Nanobody variants against a DUF4936 family protein from Aquabacterium

Target sequence: MRSLYVYYKVEPAQADALREAVYRWHQGLRNDMPGLVAALHQRADTAVPGPLTWMETYHFNGHPSAQAWAAFEQLLEAQAAGLPPGILGPRHVERFDRLHAARNHD

Starting nanobody, numbered sequentially along the chain: EVQLVESGGGLVQPGGSLRLSCAASGFLLLFFSMSWVRQAPGKGLEWIGRIGPMGLLKYNPSLQSLVTISRDNSKNTLYLQMNSLRAEDTATYYCARINFFTGTLKYWGQGTTVTVSS

The two are predicted to dock like this:
Amino acid sequence: MRSLYVYYKVEPAQADALREAVYRWHQGLRNDMPGLVAALHQRADTAVPGPLTWMETYHFNGHPSAQAWAAFEQLLEAQAAGLPPGILGPRHVERFDRLHAARNHD
Amino acid sequence: EVQLVESGGGLVQPGGSLRLSCAASGFLLLFFSMSWVRQAPGKGLEWIGRIGPMGLLKYNPSLQSLVTISRDNSKNTLYLQMNSLRAEDTATYYCARINFFTGTLKYWGQGTTVTVSS
């Protein structure tokens, strides 16, 4: 199972509006892309004041082809251009393939 | 520049069929969710349906037996096929790009008018 991680710094003064925008964005993507699992995280234990660090996570309940993953990444980049202000610096992208998991059923 | 241009409207008899087109420029349709809406004279906007980037279709339940939305990515063109047209389907038809960040329709075409009359 591949997961995509997208992380960046966030200006605290704009964080609430940006979080709402990402929330609506993820709802729209889930509605239009069956099996997509999308979530937004904030790095714990960040000293204040200072920029926040957020991470978007993506995977699919299924096994998208390499071509489907490449298309999804291009889609995210194209749509993220419409995000409201608040991101400081670049959106960093990392790709991980799960080696194994120890978890309950579901 | 983002542009949407609807075409294919005209006069059609009751019971007839019509296919509308929406030519997109300035962006790739395959990366966005697109919607068809219509506005009858003197009425508010009515949502017809939408198509997502992976081709997932959703329709207004009251219209879903009469309409089909499709997309040709090589022509960057969205289509609305309408069948069994009635006088109440007389309207200006618009395509629009959905803005997921606000939940609103952001870019609109100028519309194409369909008149259903004997």
């Amino acid at each position: 199972m591949r997961s995509l991680y997208v992380y960046y710094k966030v200006e605290p003064a704009q964080a609430d509006a940006l979080r709402e925008a990402v929330y609506r964005w993820h709802q729209g993507l889930r509605n239009d892309m069956p099996g997509l699992v999308a979530a937004l995280h904030q790095r714990a234990d960040t000293a204040v004041p200072g920029p926040l660090t957020w991470m978007e996570t993506y995977h699919f309940n299924g096994h998208p082809s390499a071509q489907a993953w490449a298309a999804f990444e291009q889609l995210l980049e194209a749509q993220a251009a419409g995000l409201p202000p608040g991101i400081l610096g670049p959106r960093h992208v990392e790709r991980f393939d799960r080696l194994h998991a120890a978890r309950n059923h579901d | 520049e983002v542009q949407l241009v609807e075409s294919g409207g005209g006069l059609v008899q009751p019971g007839g069929s019509l296919r509308l087109s929406c030519a997109a420029s300035g962006f790739l349709l395959l990366f966005f969710s697109m919607s068809w809406v219509r506005q009858a004279p003197g009425k508010g906007l009515e949502w017809i349906g939408r198509i997502g980037p992976m081709g997932l279709l959703k329709y207004n339940p009251s219209l879903q037996s009469l309409v089909t939305i499709s997309r040709d990515n090589s022509k960057n063109t969205l289509y609305l096929q309408m069948n069994s047209l009635r006088a109440e389907d007389t309207a200006t038809y618009y395509c629009a790009r959905i803005n997921f960040f606000t939940g609103t329709l952001k870019y609109w075409g100028q519309g194409t008018t369909v008149t259903v009359s004997s």

All structures and changes in binding described here are computed from modelled interfaces, not measured.

The binder's S33 hydrogen-bonds to target D32, and its T102 backbone to target R24. Does the S33H+T102E variant still hold onto the target as well as the starting design? No, it is predicted to hold on far less well. The model cannot place it reliably, so contacts offer no explanation, and either substitution could be responsible.

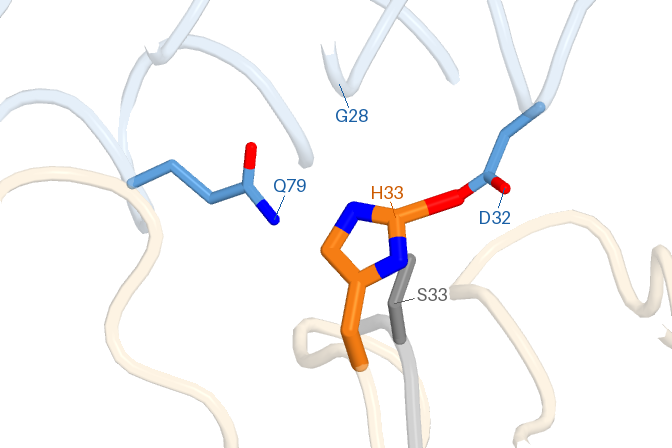
S33H near target G28, D32 and Q79, with the old side chain gray, the new one orange and target residues blue. Here and below, any dashes link polar atoms that lie close in one sampled model; a bond that most other predictions lack is treated as absent in the text.

Binder F100, in CDR3, rests against target W25, G28 and L29. Does F100R do anything to binding at all? Yes, it weakens predicted binding, and the starting design remains the incumbent. No dependable structure emerges, but a charged side chain probably suits this largely nonpolar patch poorly.

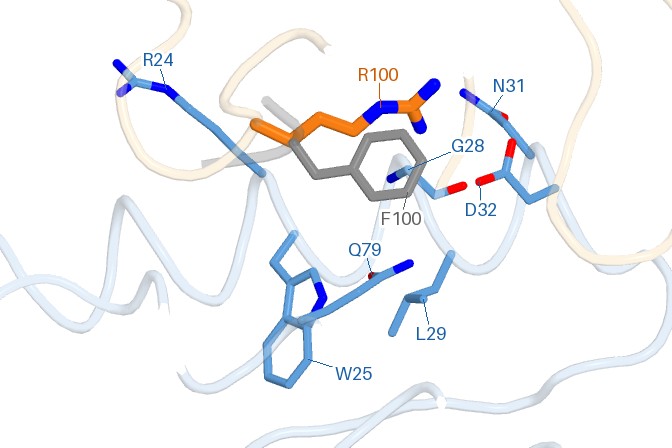
F100R with target W25, G28, L29 and D32.

In CDR1, binder F31 touches target Q74, L75 and A78, while its backbone hydrogen-bonds to Q79. Does F31N improve or worsen binding? It greatly improves predicted binding, and this variant becomes the incumbent. Asparagine keeps L75, A78 and the backbone bond, giving up Q74. The site may prefer some polarity to a purely hydrophobic ring.

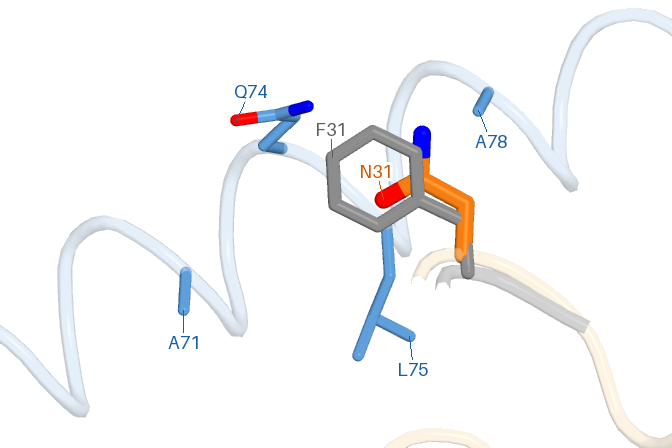
F31N beside target Q74, L75 and A78.

The incumbent's F100 contacts target W25, G28, L29 and D32. Does F100W strengthen binding? No, predicted binding stays about the same, and phenylalanine is retained. Tryptophan touches only W25 and G28, suggesting that an aromatic face against those residues supplies much of what is needed.

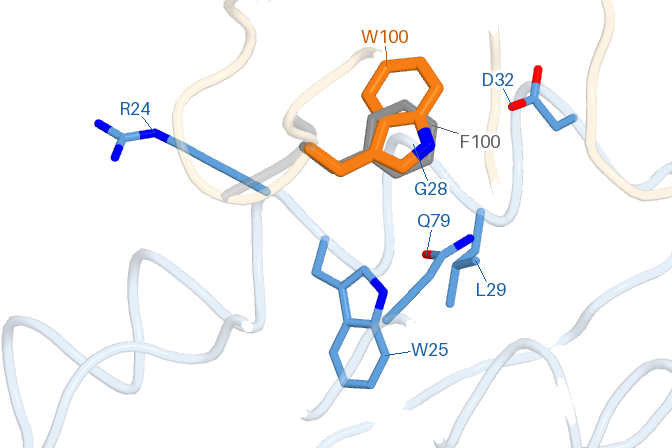
F100W with target W25, G28, L29 and D32.

Binder N31 lies against target L75 and A78, and binder F101 against target A21, W25, Q79, G82 and L83. If N31Y+F101M were made, would binding suffer? No, it is expected to hold steady, and the incumbent stays. Tyrosine keeps the asparagine's contacts and adds Q74, while methionine retains W25, G82 and L83. Both seem tolerated, although a gain from one could mask a loss from the other.

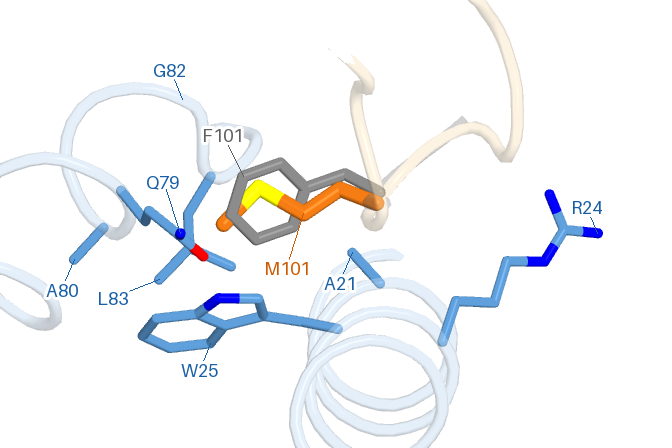
F101M among target A21, W25, Q79, G82 and L83.

In CDR2, binder M54 nestles against target M33, F60 and F72, and binder K58 hydrogen-bonds to the backbone of the target's N31. Does M54F+K58N favour or disfavour binding? It strongly disfavours binding in the model and is dropped. Its placement is uncertain. A rigid ring may not fit where methionine does, or the shorter asparagine may fail to reach the target backbone.

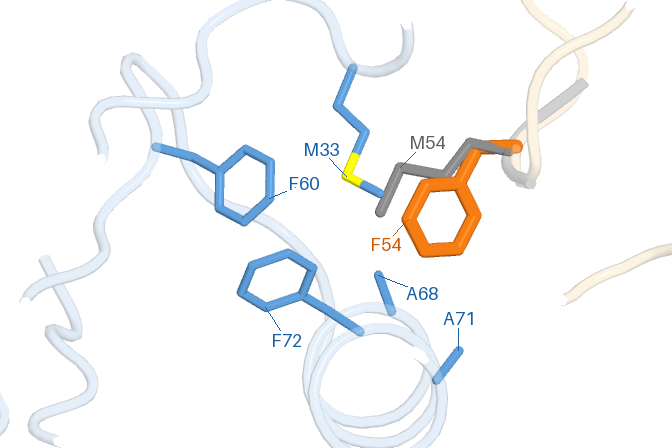
M54F near target M33, F60 and F72.

Binder N31 touches target L75 and A78, and binder S33 hydrogen-bonds to target D32. Does the N31Y+S33D variant hold on as well as the incumbent? No, its predicted grip is far weaker, with no reliable bound arrangement. Since tyrosine is tolerated alongside F101M, suspicion falls on S33D, which would put a negative charge beside the target's aspartate.

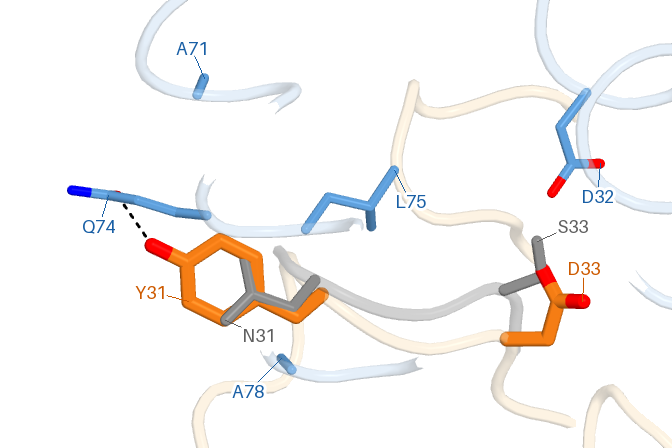
N31Y+S33D with target D32, Q74, L75 and A78.

Does S33A alone, which removes the binder hydroxyl that bonds to target D32, affect binding? Yes, it weakens predicted binding, so serine stays. Alanine only grazes D32. Binder P53 gains contact with target D32 and binder F100 with target Q79, while binder M54 loses target F60. The likely cost is that D32 loses a hydrogen-bond partner with nothing to replace it.

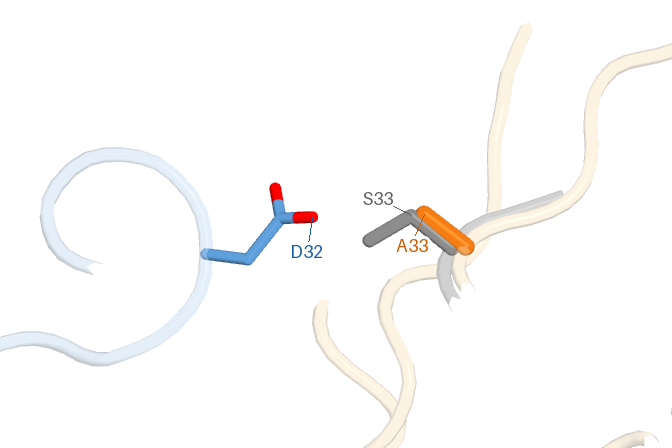
S33A beside target D32.

Binder G52 just brushes target D32, and binder P53 sits on target L75. Is G52I+P53S better or worse for binding? It is predicted to be much worse and is set aside. Isoleucine presses on D32, but serine only skims target M33 and L75. Binder M54 also loses target F60, and binder L56 loses D32. Added bulk, the loss of proline's rigidity, or both may shift CDR2.

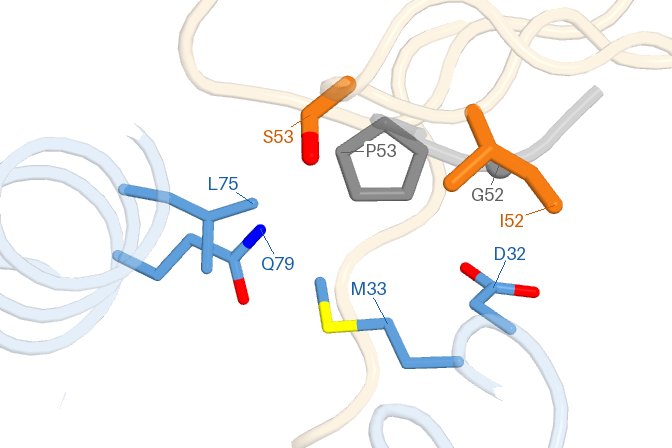
G52I+P53S with target D32, M33, L75 and Q79.

Binder L28 hardly reaches target Q74, whereas binder R50 forms a salt bridge with target D32. Does L28D+R50G strengthen binding? No, computed binding gets far weaker, and the model finds no convincing complex. Removing the salt bridge is the likelier cause, though neither substitution is tested alone.

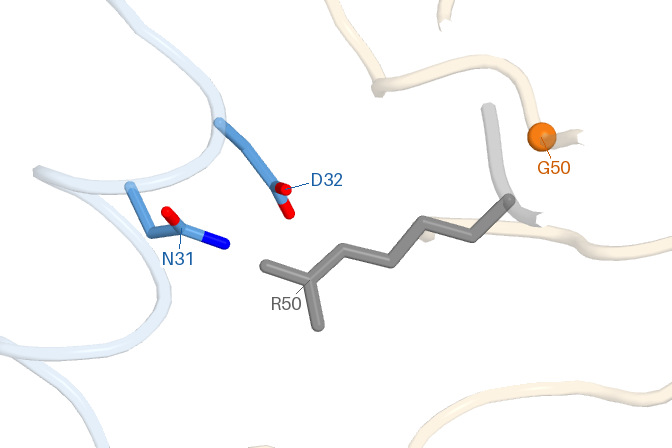
R50G near target N31 and D32.

Binder L56 leans on target D32 and P34. Would binding suffer with L56D? Yes, it is predicted to suffer, so leucine stays. The new aspartate keeps P34 but loses D32, and binder M54 again loses target F60. Repulsion between the two acidic side chains is a plausible reason.

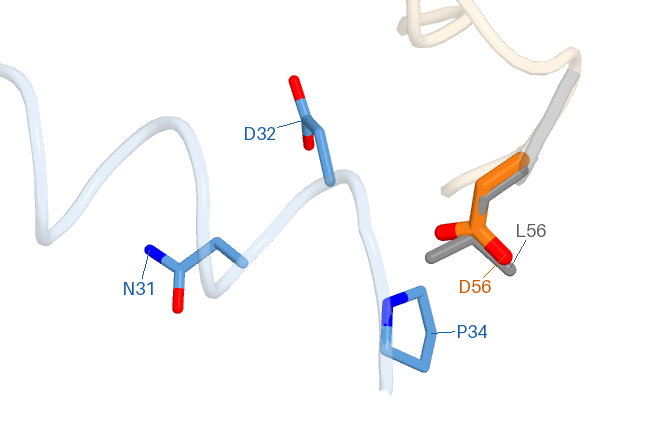
L56D beside target N31, D32 and P34.

Binder N31 meets target L75 and A78 and bonds through its backbone to target Q79. Is N31S favourable or unfavourable for binding? The prediction is unfavourable, and asparagine is kept. Serine preserves the backbone bond but loses both packing contacts. Polarity alone seems insufficient when the side chain is too short to reach the helix.

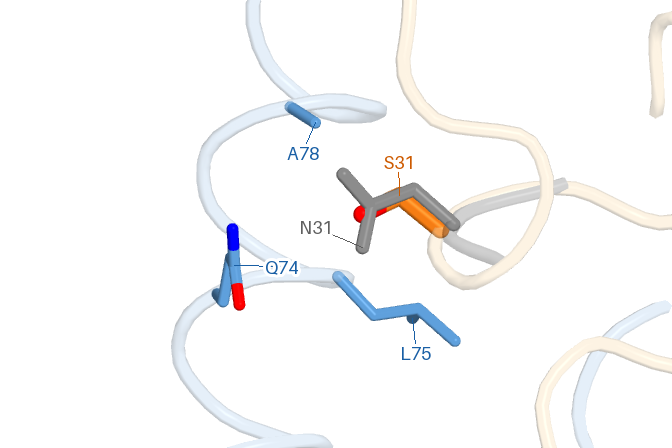
N31S with target Q74, L75 and A78.

Binder I98 has no consistent contact with the target, while binder F100 touches target W25, G28, L29 and D32. Does I98F+F100Y improve or worsen binding? It improves modelled binding, and both substitutions enter the incumbent. Tyrosine keeps those contacts, adds target Q79 and hydrogen-bonds to D32. On the binder, S33 loses its own bond to D32, P53 gains contact with D32, and M54 loses target F60. The tyrosine hydroxyl is a plausible source of the gain, but F98, though it makes no steady contact, could help by shaping CDR3.

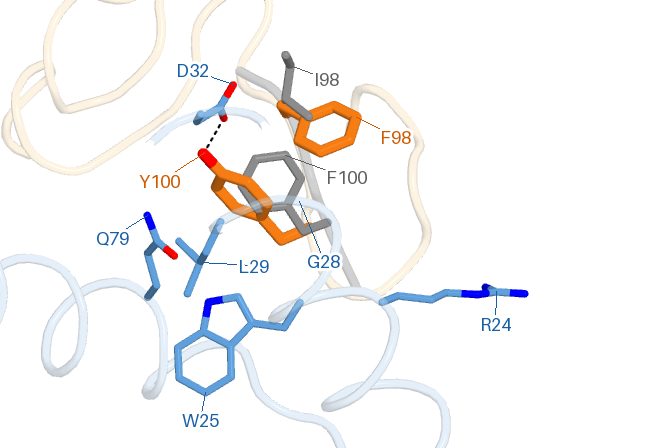
I98F+F100Y with target W25, G28, L29, D32 and Q79.

Binder S33 now only brushes target D32, and binder G103 makes no lasting target contact. Does S33A+G103E strengthen binding? Yes, predicted binding strengthens, and this variant takes over as incumbent. Alanine likewise grazes D32, while glutamate lies against target R24 and the backbone of binder F101 gains a hydrogen bond to that arginine. Opposite charges may help, and serine may be dispensable now that Y100 bonds to D32, though the two effects are not separated.

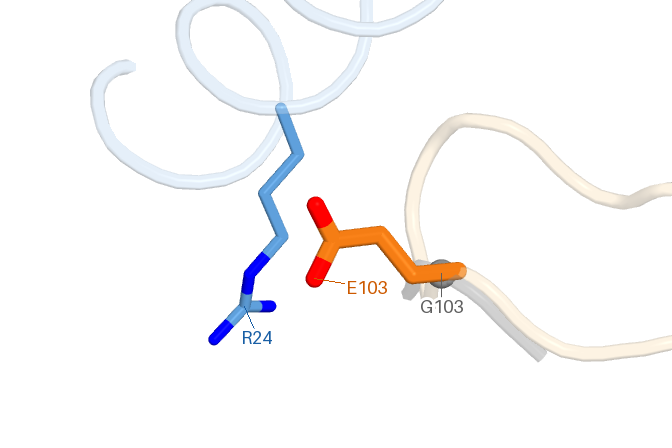
G103E beside target R24.

Binder Y100 spans target W25, G28, L29 and Q79 and hydrogen-bonds to D32. If Y100L were made, would binding suffer? Yes, it is expected to suffer badly, and tyrosine stays. There is no trustworthy structure to inspect, but leucine lacks both the ring and the hydroxyl, and binder A33 cannot replace the bond to D32. Being hydrophobic is apparently not enough here.

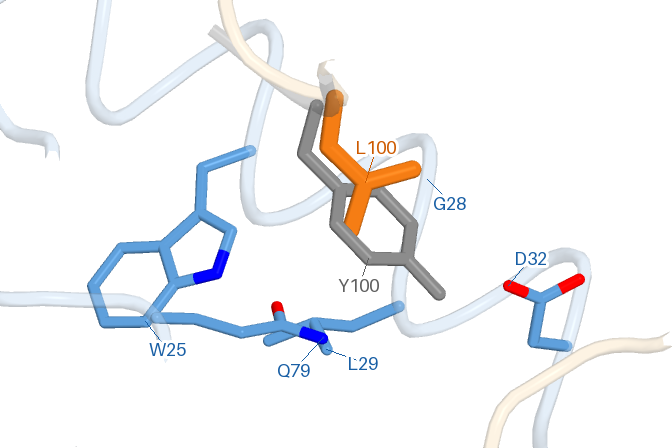
Y100L with target W25, G28, L29, D32 and Q79.

The incumbent's N31 now hydrogen-bonds to target Q74 as well as touching Q74, L75 and A78, and its E103 rests on target R24. Does N31H+E103Q favour or disfavour binding? It does neither in the model, so the incumbent stands. Histidine keeps the packing and the backbone bond to target Q79, but not the bond to Q74. Glutamine stays against R24 and bonds to its backbone, while binder F101 loses its bond to R24. These exchanges may roughly cancel.

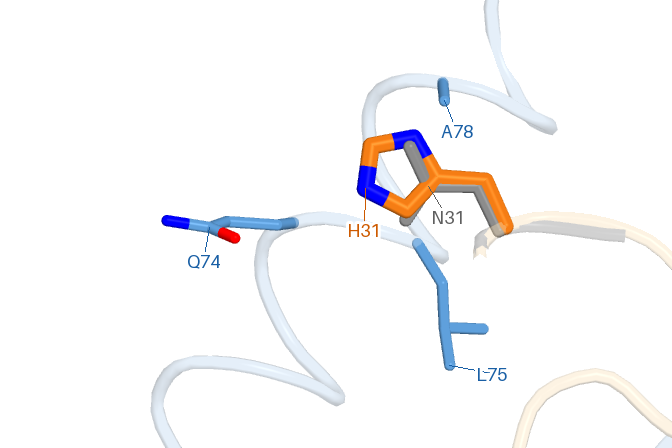
N31H near target Q74, L75 and A78.

The best design overall carries F31N+S33A+I98F+F100Y+G103E. It is predicted to bind far better than the start, with a confidently modelled interface.

Its sequence: EVQLVESGGGLVQPGGSLRLSCAASGFLLLNFAMSWVRQAPGKGLEWIGRIGPMGLLKYNPSLQSLVTISRDNSKNTLYLQMNSLRAEDTATYYCARFNYFTETLKYWGQGTTVTVSS

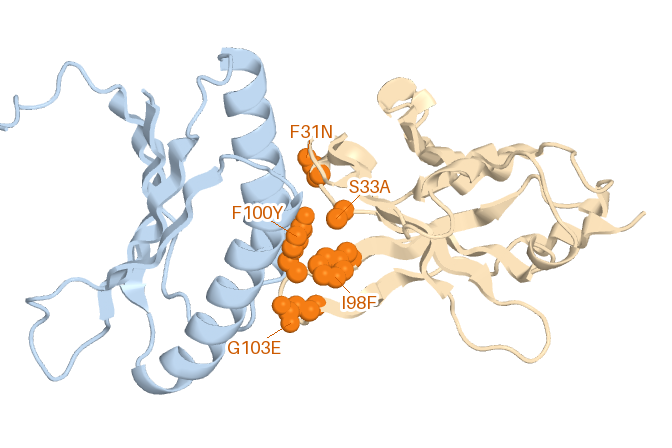
The final complex, with the target pale blue, the binder pale orange and side chains that differ from the start as orange spheres.

What does this target want from a binder? The predictions favour surrounding target D32 with a salt bridge from binder R50 and a hydrogen bond from a hydroxyl, supplied by binder S33 or Y100. They favour an aromatic ring at binder position 100 against target W25 and G28, and a hydrophobic neighbour at 101 reaching target W25, G82 and L83. Binder position 31 does best with a polar group on a side chain large enough to meet target L75 and A78, while glutamate or glutamine at binder position 103 appears to suit target R24.

The predictions also favour keeping the binder's G52, P53, M54, L56 and K58, although only L56 is tested alone. They argue against acidic residues near target D32, removing binder R50, shrinking binder position 31 to serine, and placing arginine or leucine at binder position 100.